Shaping a nanobody for an adhesion molecule domain

A methionine sits amid the strands and loops of this site, with an isoleucine and a leucine nearby and charged residues around them. The target is an intercellular adhesion molecule N-terminal domain-containing protein from Chiloscyllium punctatum. Every structure and binding effect described here is a computed prediction, not a measurement.

Target: MDSRLTSLAECIWLFKLLFIVTATVTGLEVSIDVNPTAVEFGGSIEMNCSTTCPKPTINMEHKAGVNFIRTKGSTWYKDYFPSVQQWDLTPACSVMCISELKEKTANVTVYSK

Starting nanobody: QVQLQESGGGLVQAGGSLRLSCAASGNTSRPKLWGWYRQAPGKEREFVASIFRETFTDYADSVKGRFTISRDNAKNTVYLQMNSLKPEDTAVYYCAVDTRRGDGNLEKYGYWGQGTQVTVSS

Numbering runs sequentially along each chain, without an antibody scheme. Substitutions are always in the binder, and each trial starts from the best design so far.

Q: L33 in CDR1 rests against the target's M96 and L101, and F52 in CDR2 against its S94 and L101. Is L33->Q with F52->Y predicted to bind more strongly?

A: No, it appears to bind more weakly, with no reliable placement. Both substitutions bring polar groups to a greasy patch, but their effects cannot be separated.

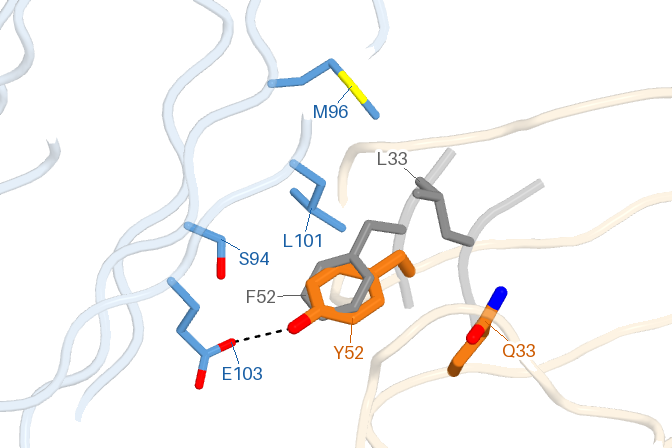
L33->Q and F52->Y near the target's M96 and L101, with old side chains gray, new ones orange and target residues blue. Only one of the repeated predictions is pictured each time, with dashes for its possible hydrogen bonds; some don't hold up in repeat predictions, and the text doesn't count them.

Q: F56 in CDR2 spans the target's T57, N59, S94, V95, M96 and L101, while N105 in CDR3 grazes its S99 and E100. Are F56->W and N105->M likely to make the binder stickier?

A: No, likely less sticky. The pose is uncertain, though tryptophan may fit the phenylalanine's space poorly.

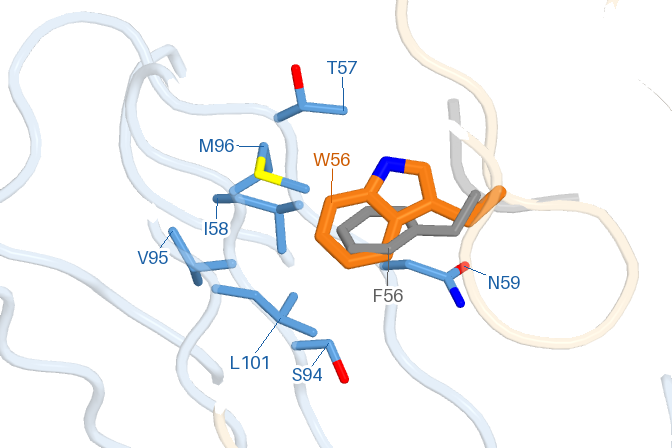
F56->W near the target's N59 and M96.

Q: In CDR2, binder T57 brushes target T57, and binder D58 hydrogen-bonds to that threonine and the target's I98 backbone. Do T57->S and D58->S undermine the modelled interface?

A: No, they are predicted to build on it, and both carry forward. Binder S57 makes a backbone hydrogen bond to target T57, and framework F47 gains contact with target S99. S58 only skims the target's M96 and I98, but shedding a charge beside these nonpolar residues may outweigh the lost bonds.

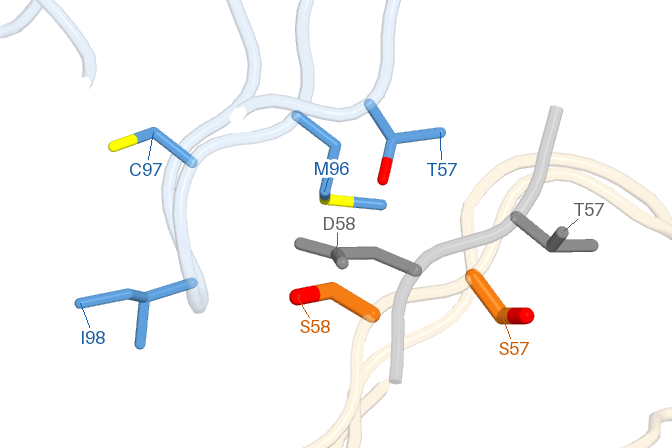
T57->S and D58->S near the target's T57 and I98.

Q: R53 in CDR2 now forms salt bridges with the target's E61 and E103, and F56 covers the strands around its M96. Does R53->H with F56->K outperform the best design so far?

A: No, it is predicted to underperform, and its placement is unclear. Mostly neutral histidine probably weakens the salt bridges, while lysine brings charge to a largely nonpolar contact.

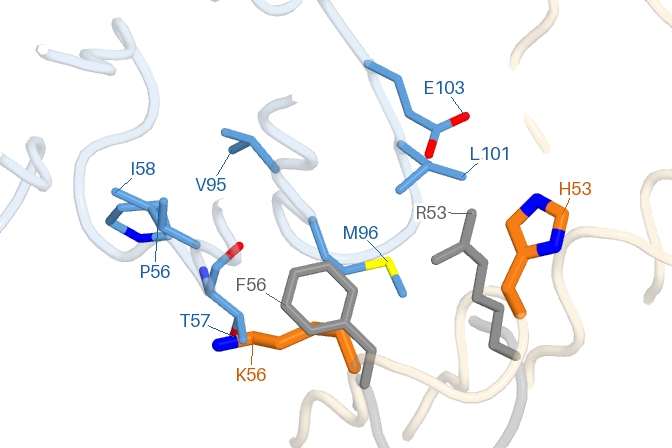
R53->H and F56->K overlaid on the earlier pose, near the target's M96 and E103.

Q: In CDR3, D103 lies against the target's K102 and hydrogen-bonds to its E103 backbone, while E107 grazes its S99. Is D103->K with E107->I predicted to bind more strongly?

A: No, it appears far weaker. No dependable pose emerges, but the new lysine may repel target K102.

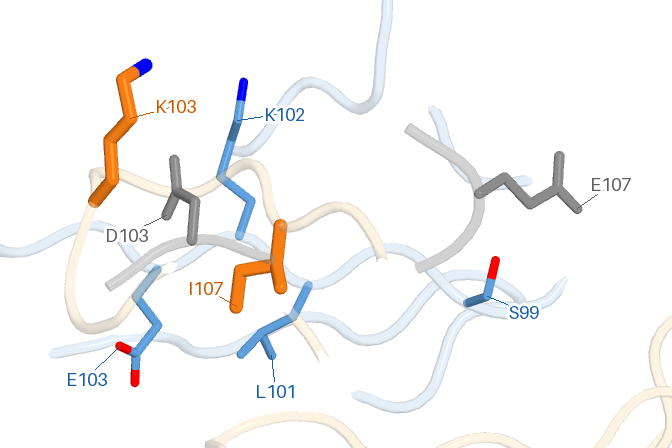
D103->K and E107->I overlaid on the earlier pose, near the target's S99 and K102.

Q: F52 leans on the target's L101 and E103, which G102 in CDR3 hardly reaches. Are F52->D and G102->W likely to make the binder stickier?

A: No, likely much less sticky, with an unresolved pose. Aspartate removes a ring and puts negative charge near target E103, and tryptophan may crowd the loop.

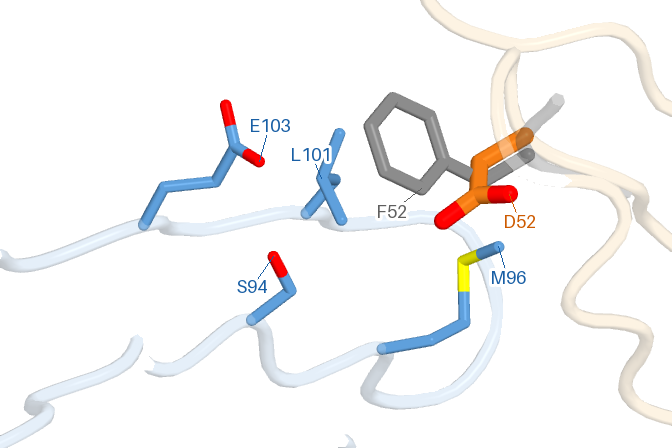
F52->D overlaid on the earlier pose, near the target's L101 and E103.

Q: I51 in CDR2 just reaches the target's M96, and G104 in CDR3 pairs backbone to backbone with its L101. Do I51->Y and G104->D undermine the modelled interface?

A: Yes, severely, leaving no trustworthy pose. The backbone pairing may need glycine's small size or flexibility, though tyrosine could also distort CDR2.

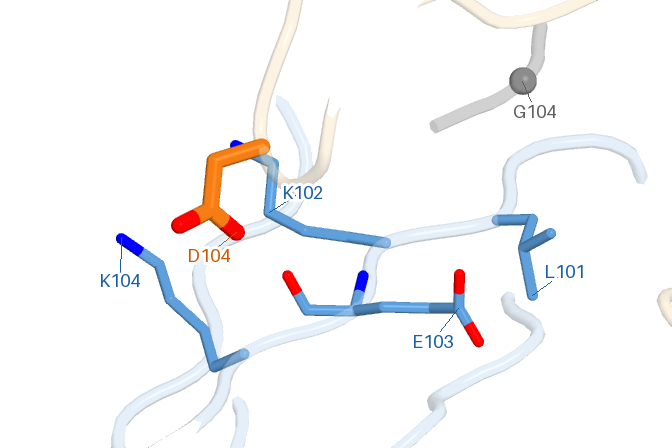
G104->D overlaid on the earlier pose, near the target's L101.

Q: N105 rests on the target's E100, and L106 both presses against its S99 and shares a backbone hydrogen bond with it. Does N105->T with L106->V outperform the best design so far?

A: No, it is predicted to fall far short. No reliable contacts explain why, but side chains that branch next to the backbone might reshape this part of CDR3.

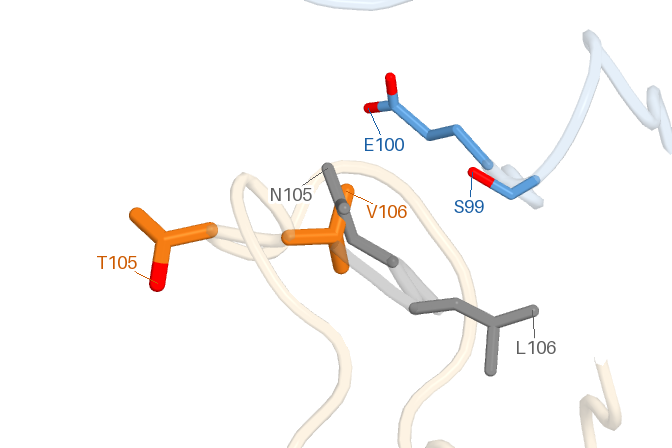
N105->T and L106->V overlaid on the earlier pose, near the target's S99 and E100.

Q: Binder S57 has its backbone hydrogen bond to target T57, and L106 holds target S99. Is S57->E with L106->N predicted to bind more strongly?

A: No, it appears much weaker and cannot be placed with confidence. Backbone bonds can in principle survive substitution, so the added charge or lost leucine packing may be responsible.

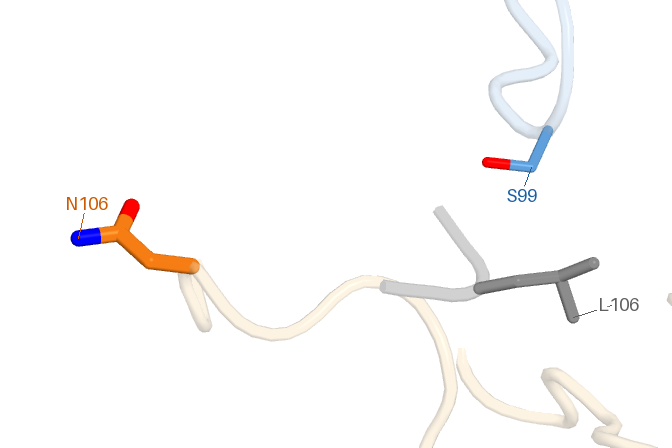
L106->N overlaid on the earlier pose, near the target's S99.

Q: L33 sits against the target's M96, and G102 skims its L101 and E103. Are L33->S and G102->Y likely to make the binder stickier?

A: No, likely far less sticky, with a doubtful pose. This repeats two changes seen in weaker variants, polarity at binder position 33 and bulk at 102, without isolating either.

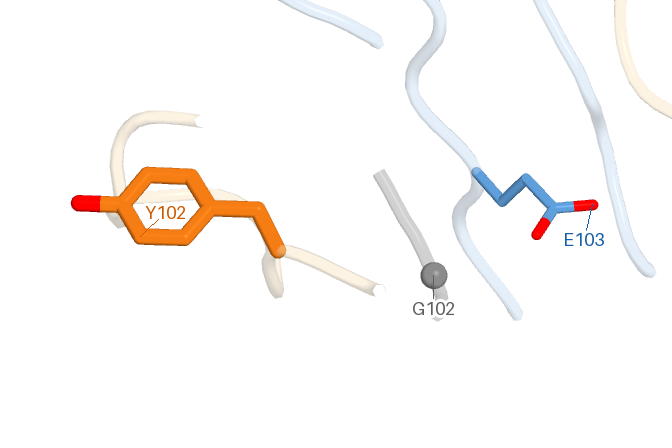
G102->Y overlaid on the earlier pose, near the target's E103.

Q: F52 contacts the target's L101 and E103, and F56 spreads over its T57 to N59, S94 to M96, and L101. Do F52->Y and F56->W undermine the modelled interface?

A: No, they are predicted to keep pace, and the best design so far stays. Y52 hydrogen-bonds to the target's S94 and E103 and packs against its S94, M96 and L101. However, W56 keeps only target T57 and N59, and binder R53 loses its salt bridge to E103. Gains and losses may cancel.

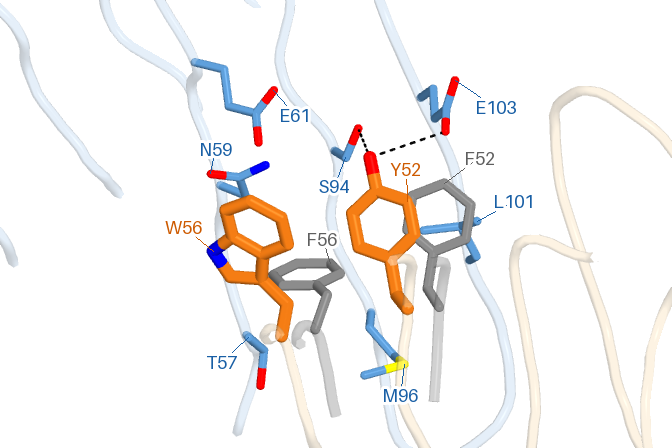
F52->Y and F56->W near the target's N59, S94 and E103.

Q: F56 has that same broad footprint, while S58 only brushes the target's M96 and I98. Does F56->M with S58->V outperform the best design so far?

A: Yes, by a large predicted margin, and both carry forward. M56 covers the target's T57, I58, N59, S94 and M96, and V58 packs against its M96 and I98. Binder F52 gains target S94 and M96, while binder L33 trades M96 for L101. Flexible methionine and compact valine plausibly let the nonpolar surfaces fit more closely.

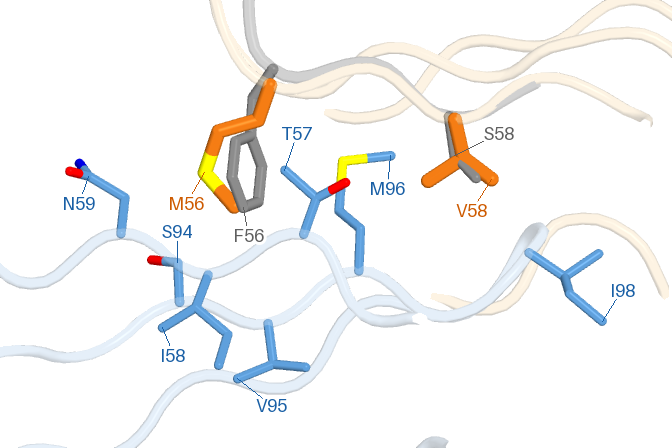
F56->M and S58->V near the target's N59, M96 and I98.

Q: V58 sits on the target's M96 and I98, and D103 engages its K102 and E103 backbone. Is V58->N with D103->S predicted to bind more strongly?

A: No, it appears weaker. N58 hydrogen-bonds to the target's I98 backbone, and binder G102 pairs with its E103 backbone. But valine's packing is gone, S103 merely grazes target L101, and binder F52 leaves M96. The new bonds apparently do not repay these losses.

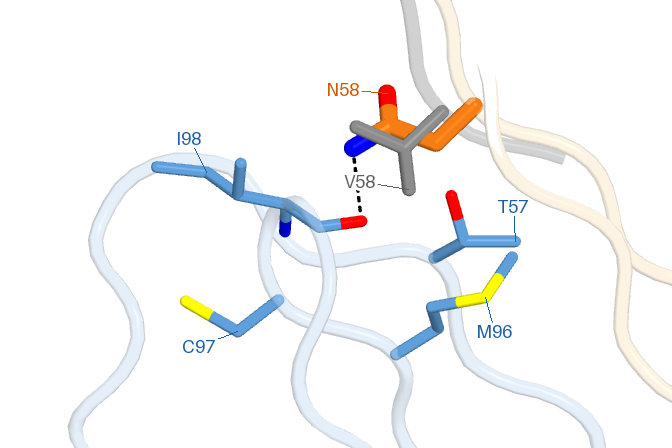
V58->N near the target's M96 and I98.

Q: L33 now contacts the target's L101, and F52 its S94, M96, L101 and E103. Are L33->V and F52->Y likely to make the binder stickier?

A: Yes, likely stickier, and both carry forward. V33 reaches target M96 as well as L101, while Y52 keeps the ring's contacts and hydrogen-bonds to E103. Binder K32 settles against L101 and takes over the E103 salt bridge from R53. The first trial paired this tyrosine with glutamine, so a nonpolar position 33 may matter, although CDR2 has also changed since then.

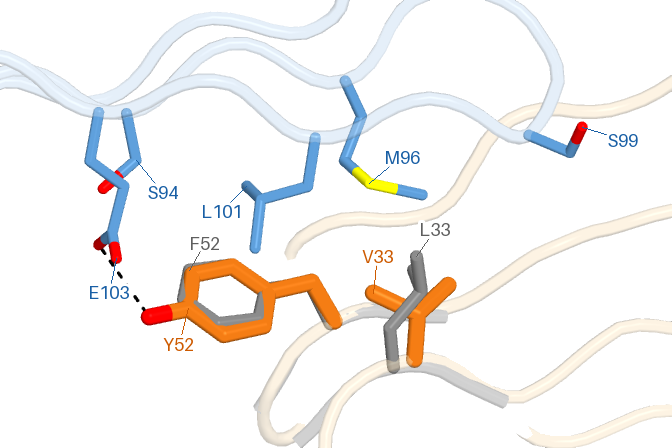
L33->V and F52->Y near the target's M96, L101 and E103.

Q: I51 still skims the target's M96, and G104 still pairs with its L101 backbone. Do I51->P and G104->D undermine the modelled interface?

A: Yes, badly, and the pose is uncertain. Both trials with aspartate at 104 fare poorly, but both also alter I51, where proline could disrupt the binder's strand.

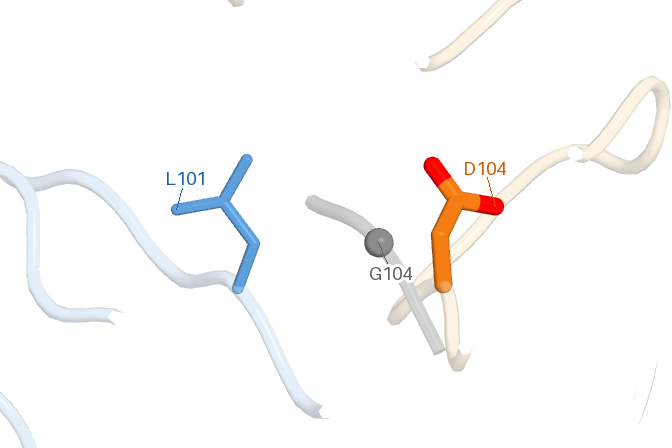
G104->D near the target's L101.

Q: Y52 lies across the target's S94, M96, L101 and E103, hydrogen-bonding to the last, and binder S57 bonds through its backbone to target T57. Does Y52->R with S57->P outperform the best design so far?

A: No, it is predicted to do far worse, with no convincing placement. Arginine gives up the aromatic ring, and proline restricts the backbone and cannot donate a hydrogen bond.

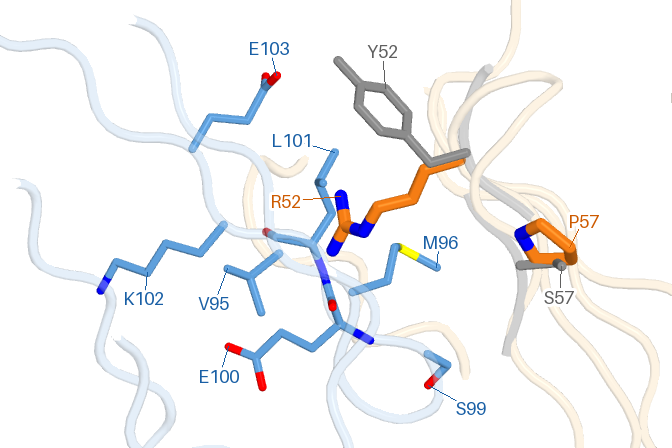
Y52->R and S57->P overlaid on the earlier pose, near the target's M96, L101 and E103.

The best design overall carries L33->V, F52->Y, F56->M, T57->S and D58->V. It is predicted to bind far better than the start, with a confidently modelled interface.

Final nanobody: QVQLQESGGGLVQAGGSLRLSCAASGNTSRPKVWGWYRQAPGKEREFVASIYRETMSVYADSVKGRFTISRDNAKNTVYLQMNSLKPEDTAVYYCAVDTRRGDGNLEKYGYWGQGTQVTVSS

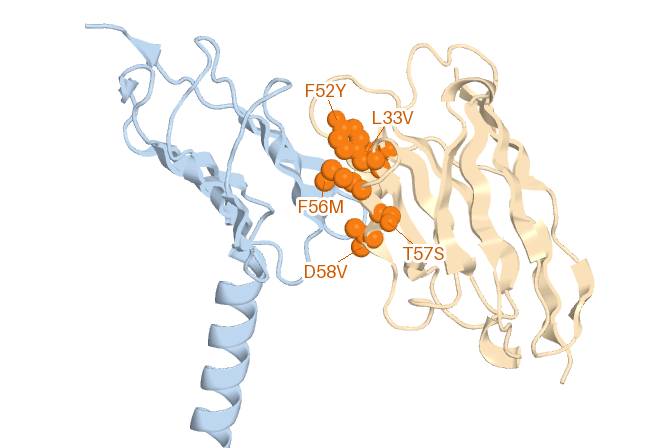
The final complex, with the target pale blue, the binder pale orange and side chains that differ from the start as orange spheres.

The predictions favor nonpolar cover for the target's M96, I98 and L101, supplied by binder V33, F47, M56 and V58, with a tyrosine at 52 that also hydrogen-bonds to target E103. Around this core, binder K32, R53 and D61 form salt bridges with target E103, E61 and K55, respectively. Binder S57, G104 and L106 provide backbone hydrogen bonds, and D103 suits the neighborhood of target K102.

They disfavor polar replacements at binder positions 33 and 58, charge at 52 and 56, bulk at 102, proline in CDR2 and disturbance of CDR3 from 103 to 106. Because substitutions come in pairs, each preference remains an inference.